Client: Which surface of the Abi-like protein from Corynebacterium does this minibinder cover?

Target sequence: MLVRNAMNGQLQEWNRRENGSPSWLLGAPASPLRNLTQGKRREALRRAQKSASNRSIHHPRYGAQITHDDALANTMFGMWKDILPNHDPDANPEKRENKNRVRMWEEALEAAFPHEVDPDGHTTYWRVAHLHLLRNRVSHMDSLLNVDVPDVIGDAFSLVGSIDPVLEQWLTGTSTVKEIYSIRPQ

Starting binder: MDAYLRQLSDEELEDLIEILRNGPRPPKSRKVRIAYLLFILFEDNDAEGRRRMIERVERILAENRRQ

Predicted complex (target, then binder):
């Protein structure tokens, strides 16, 4: 969940600055995050509550209220793609939703990818969109017979590098031996 | 994920377990590299998530060895 965690960290810091609380999934966040995520936040909360109600009596949090992290674990990957600046060929840049996605990039989400020069989010949008397709195929199992599609795998490695270049170098085998041994899984 | 992991050899599955337990080192093959990439991107990468992933790979190894 590397990409989700990187983006969530920036949204928590942003919402703390704008609205006083880092818990943007539990309460209504500041605009435009509120409008961009309204339905997806409600669904994540519903799923988190259902998951909490199914906890075994041995679970450390049995009977406890859901947390921001519980809701975060129940977000759909498509939400994370759909809050990035819209670079679909037929996107209307004057639509309010698309302006709001640009504002979120400028105010928060660009900082989740600090090792890529991507001022309009075009590169990140397409890498995450391709990762969304891969995520859906992983969920269906049969679509993984040809997981090694070089362009898709290349986008995935490059997206990792935009977040954490030492981890990318480790994954691709381009790091020195000393750097490789210092990398920890995130 | 399990469908992809079943495409790995027993040696490759053992390589993945070592990386998960002992921290990152260069994967021995492209298939192990991709398996670890998929784990980082789509699974929980905390200590509990790594433990669950190791258990998953060990189950596949045990199934392979019973055959």

Consultant: A mostly hydrophobic, helical patch including target L131, L134, I153, A156, F157, W170 and L171, with charged D148 and R4 nearby. The binder's third helix lies across it, flanked by loops that reach the target's W170 and N-terminus. Every structure and binding change here is computed by a model, not measured. Each trial is compared with the parent sequence, the best design so far.

Client: What do Y4W and I40M do to the binder?

Consultant: Predicted affinity falls. In the first helix, Y4 rests on target V147, whereas tryptophan finds no steady partner. In the third, methionine keeps backbone hydrogen bonding but loses isoleucine's packing against target L2 and L167. Either loss could be responsible.

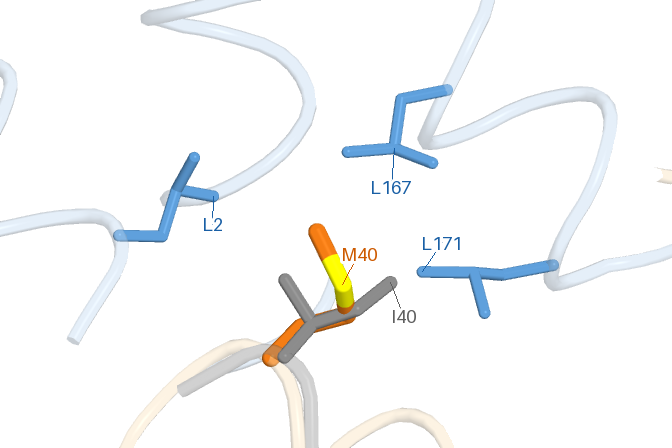
I40M beside target L2, L167 and L171, with the old side chain gray, the new one orange and target residues blue. Dashes in these pictures mark polar contacts in a single prediction; the text follows the consensus of the predictions, so the two can differ.

Client: And R30Q with L37I, both in the third helix?

Consultant: Predicted affinity is lower, and the model cannot place the binder confidently. Glutamine lacks the charge for R30's salt bridge to target D148. Isoleucine branches nearer the backbone than L37 and may fit less well against target I153, A156 and F157.

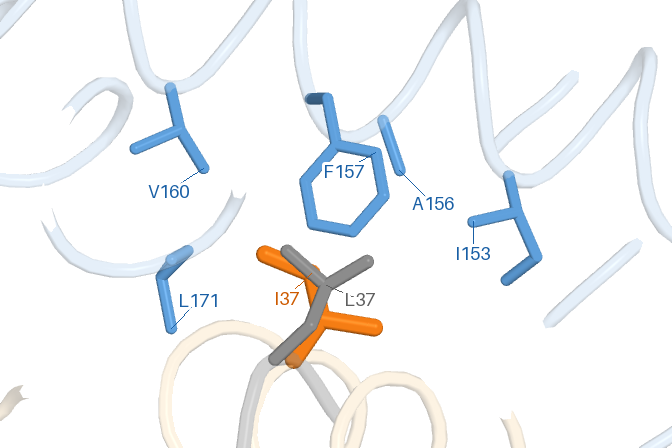
L37I with target I153, A156, F157, V160 and L171.

Client: What about L41F and F42L?

Consultant: Predicted affinity falls sharply, with no reliable pose. In the parent sequence, both residues touch target L131, and F42 also covers L134 and R135. The swap preserves composition, so the placement of the large ring probably matters.

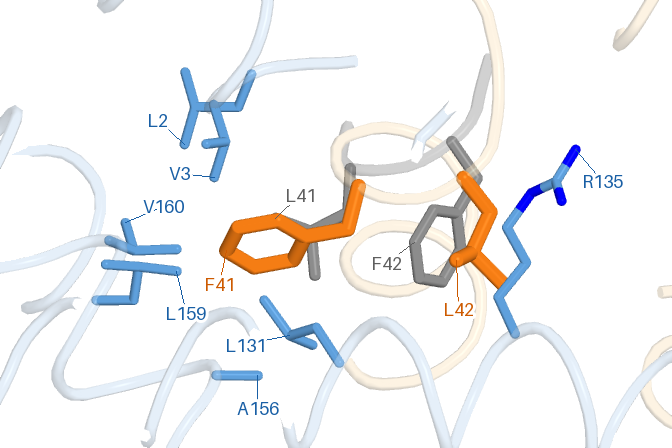
L41F and F42L near target L131, R135 and A156.

Client: How does F42M with R50K fare?

Consultant: Predicted affinity is about the same. Methionine still meets target L134 and R135, though not L131, suggesting that a flexible hydrophobic chain can stand in for the ring. Position 50, in the fourth helix, has no steady target contact with either residue.

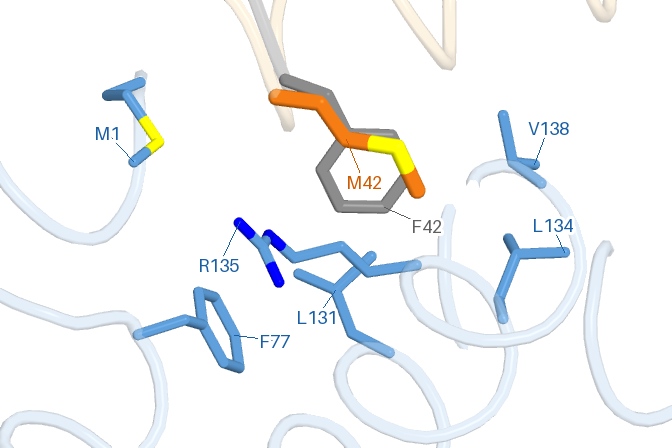
F42M among target L131, L134, R135 and V138.

Client: What happens with the loop changes R25I and E43F?

Consultant: Predicted affinity rises, and both enter the parent sequence. R25's backbone hydrogen bond to target W170 gives way to a glancing contact, while position 43 keeps its backbone bond to target M1. Binder L38 gains packing on target V147. Both changes replace a charge with a hydrophobic group, but the contacts don't clearly explain the gain.

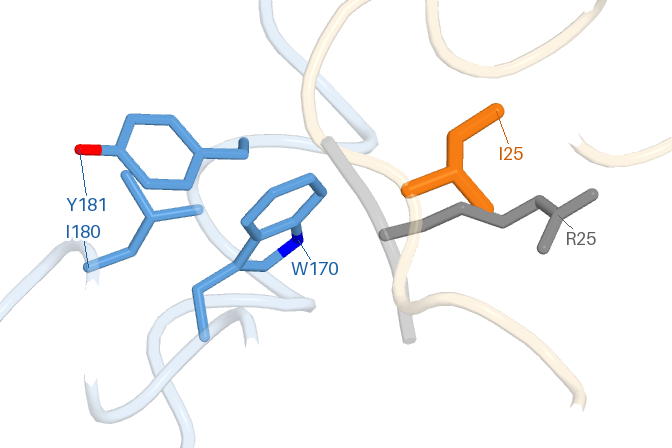
R25I near target W170, I180 and Y181.

Client: And Y4F alone?

Consultant: It lowers predicted affinity. Without its hydroxyl, the ring shifts from target V147 to L145, and binder I34, L37 and L38 lose some packing. Tyrosine may help seat the binder.

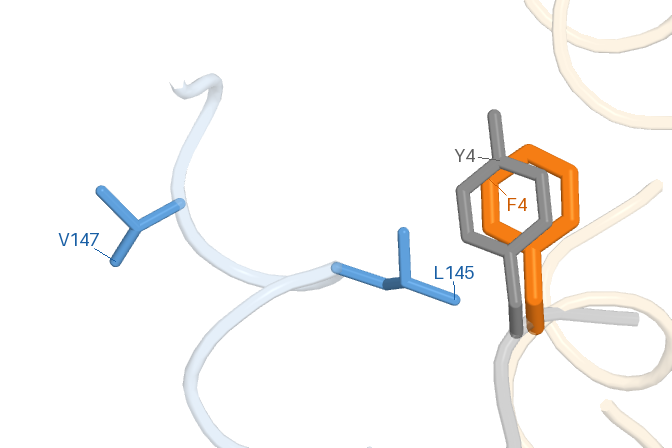
Y4F with target L145 and V147.

Client: What do K28P and D44E give?

Consultant: Higher predicted affinity, so both are carried forward. K28 has no steady partner, whereas proline lies against target W170 and may stiffen the loop. Binder N22 and P24 gain backbone hydrogen bonds to target R184. In the other loop, the longer E44 preserves the salt bridge to target R4. This trial cannot divide the credit.

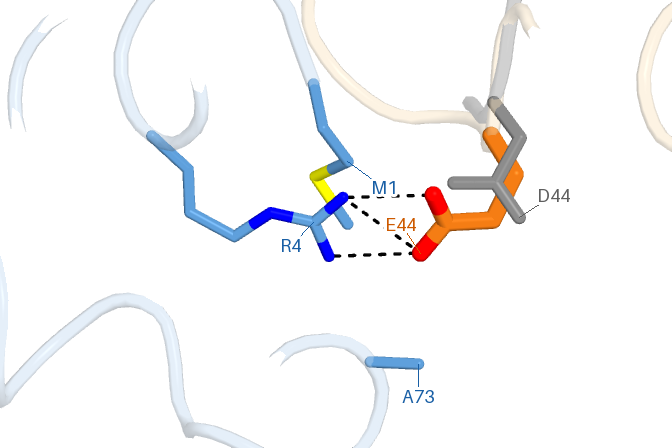
D44E beside target M1, R4 and A73.

Client: Suppose I25R and P28K restore the original residues?

Consultant: Predicted affinity drops. Both I25 and R25 make a backbone hydrogen bond to target W170 here, but lysine loses proline's packing on that ring, and binder P27 leaves target G173. At least one of I25 and P28 therefore seems useful.

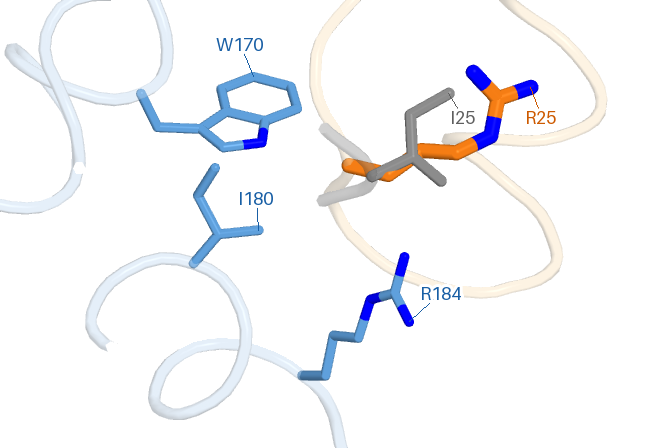
I25R near target W170, I180 and R184.

Client: What does L41F do by itself?

Consultant: Predicted affinity is lower. The ring keeps leucine's contact with target L131 and also reaches L2, V3, A156, L159 and V160, while binder I40 loses target L167. Crowding may be the cause, since touching more residues need not mean fitting better.

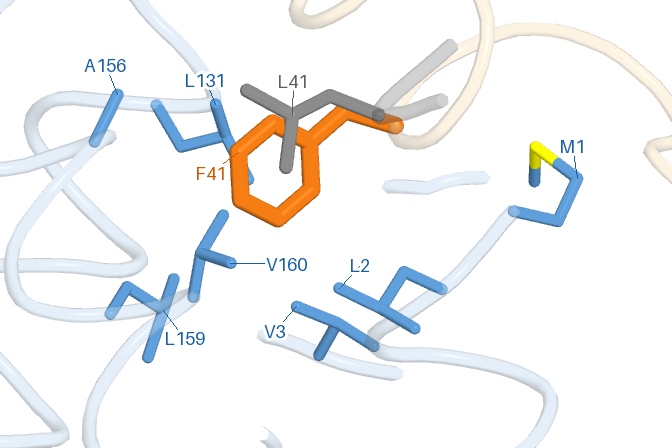
L41F among target L2, V3, L131, A156, L159 and V160.

Client: How about N22S with F43Y?

Consultant: Predicted affinity holds steady. At the end of the second helix, serine loses N22's backbone bond to target R184 and only grazes P185, so that bond looks dispensable. Tyrosine retains the backbone bond to target M1, and its hydroxyl appears tolerated.

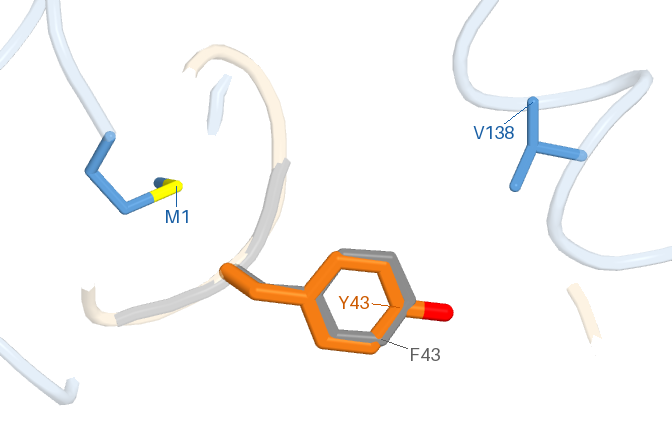
F43Y beside target M1 and V138.

Client: And I25D with I40W?

Consultant: That pair lowers predicted affinity. Aspartate gives up the backbone bond to target W170 and merely brushes K178. Tryptophan keeps I40's contacts and adds packing on target L2 and P185. The new charge or the extra bulk could be at fault.

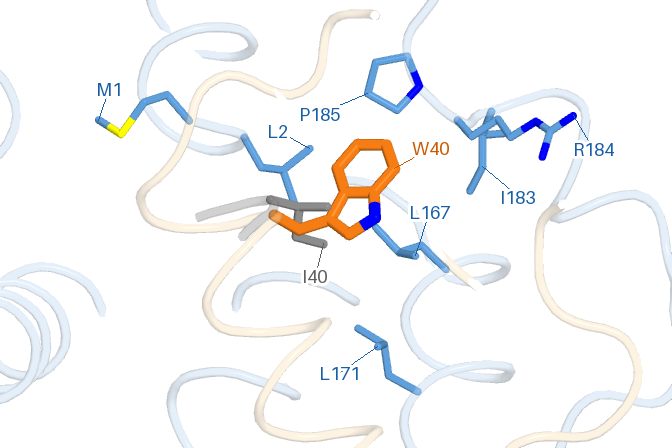
I40W with target L2, L167 and P185.

Client: What comes of P24I and I25S?

Consultant: Predicted affinity is essentially unchanged. Position 24 trades target W170, I183 and R184 for E179, while serine loses the W170 backbone bond and barely reaches target K178. Binder R33 now lies against W170, which may compensate.

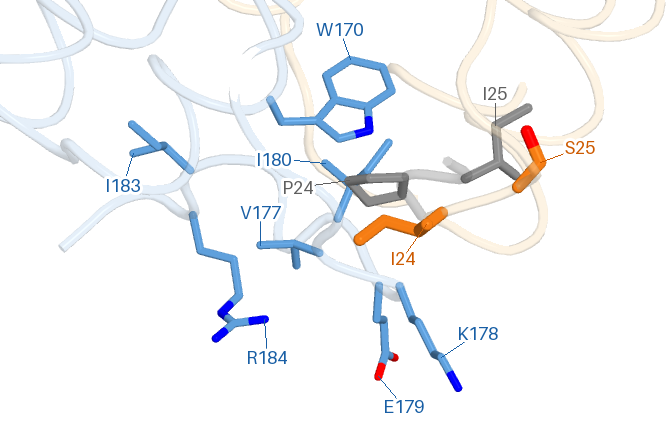
P24I and I25S near target W170, K178, E179 and R184.

Client: What about L37F and F43W?

Consultant: Predicted affinity is far lower. F37 adds target I153 and V160 to leucine's contacts with A156, F157 and L171. W43 keeps the backbone bond to target M1 and reaches V138. A ring may be too bulky in the middle of the patch, though the tryptophan could share the blame.

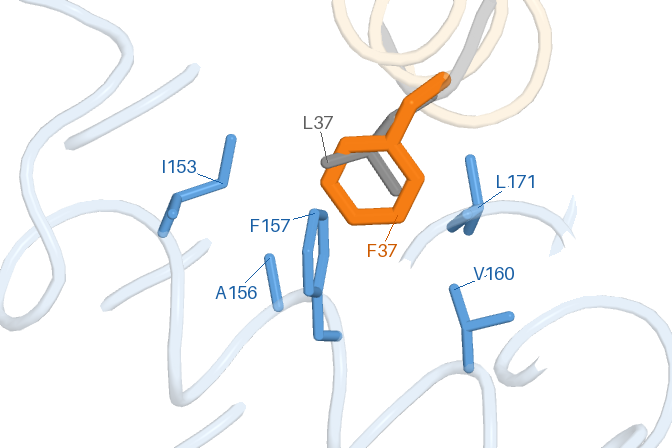
L37F against target I153, A156, F157, V160 and L171.

Client: And N22D with F42P?

Consultant: Predicted affinity falls steeply, and the binder's placement becomes uncertain. Proline removes the ring covering target L131, L134, R135 and V138, and lacks the amide hydrogen a helix uses. That seems likelier to matter than adding a charge at N22, near target R184, but neither change is isolated.

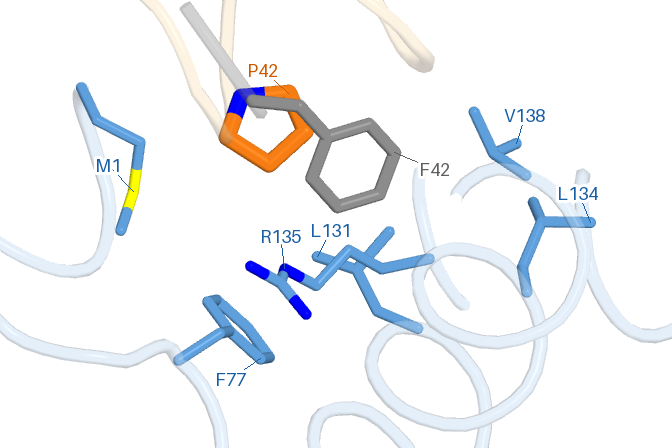
F42P with target L131, L134, R135 and V138.

Client: What does E44N do?

Consultant: It leaves predicted affinity about level. The salt bridge to target R4 becomes a hydrogen bond, and asparagine also touches target A73. A neutral polar group apparently suffices.

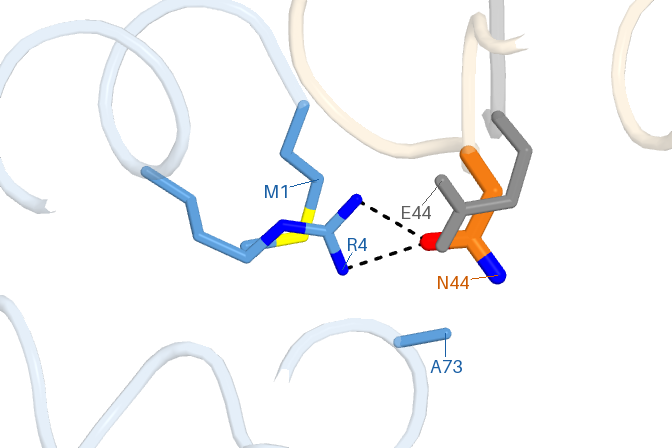
E44N beside target M1, R4 and A73.

Client: And P24L?

Consultant: Predicted affinity rises, and the change is kept. Leucine stays on target W170 but loses proline's contacts with I183 and R184, while binder R33 gains packing on W170. Leucine may let the loop settle better around that ring, though the contacts alone don't establish this.

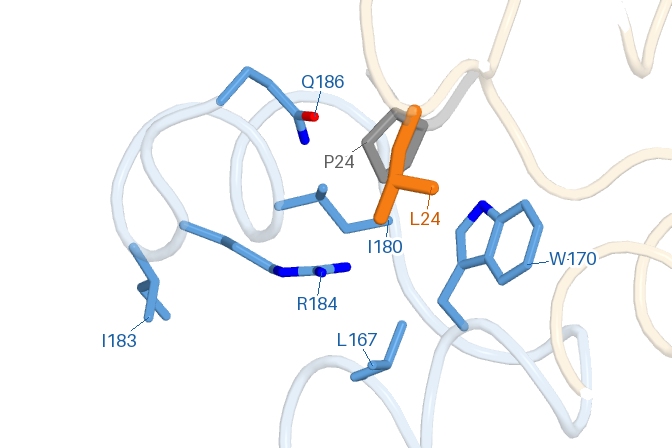
P24L near target W170, I183 and R184.

Client: Which design comes out best overall?

Consultant: The one carrying P24L, R25I, K28P, E43F and D44E, all in loops. Its predicted affinity is far higher than at the start, and its modelled interface is confident.

Final binder: MDAYLRQLSDEELEDLIEILRNGLIPPPSRKVRIAYLLFILFFENDAEGRRRMIERVERILAENRRQ

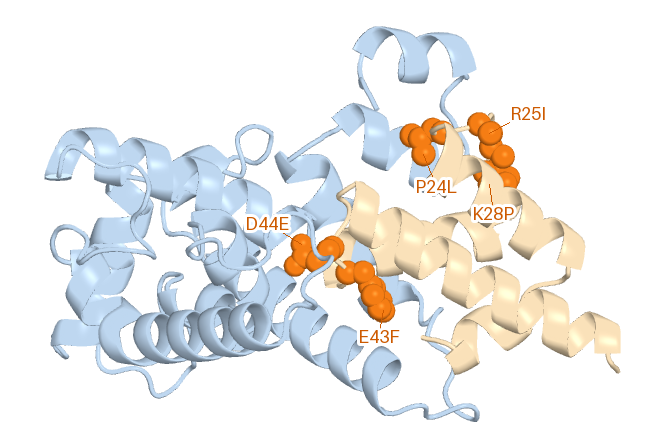
The final complex, with the target pale blue, the binder pale orange and side chains that differ from the start as orange spheres.

Client: So what does this target want from a binder?

Consultant: The predictions favor a hydrophobic helix of well-matched side chains: L37 on target A156, F157 and L171, I40 on L167, L41 on L131, and phenylalanine, or perhaps methionine, at 42 over L134 and R135. They also favor surrounding target W170 with nonpolar loop residues, here L24, P27 and P28, alongside I19, R33 and Y36.

Around the edges, the best design keeps Y4 on target V147, R30 paired with D148, an uncharged residue at 25, backbone bonds from I40 and F43 to the target's N-terminus, and an acidic or amide group at 44 facing R4. The predictions argue against phenylalanine at 4 or 41. On the weaker evidence of paired changes, they also discourage a ring at 37 or 40, proline at 42, and removing R30's charge.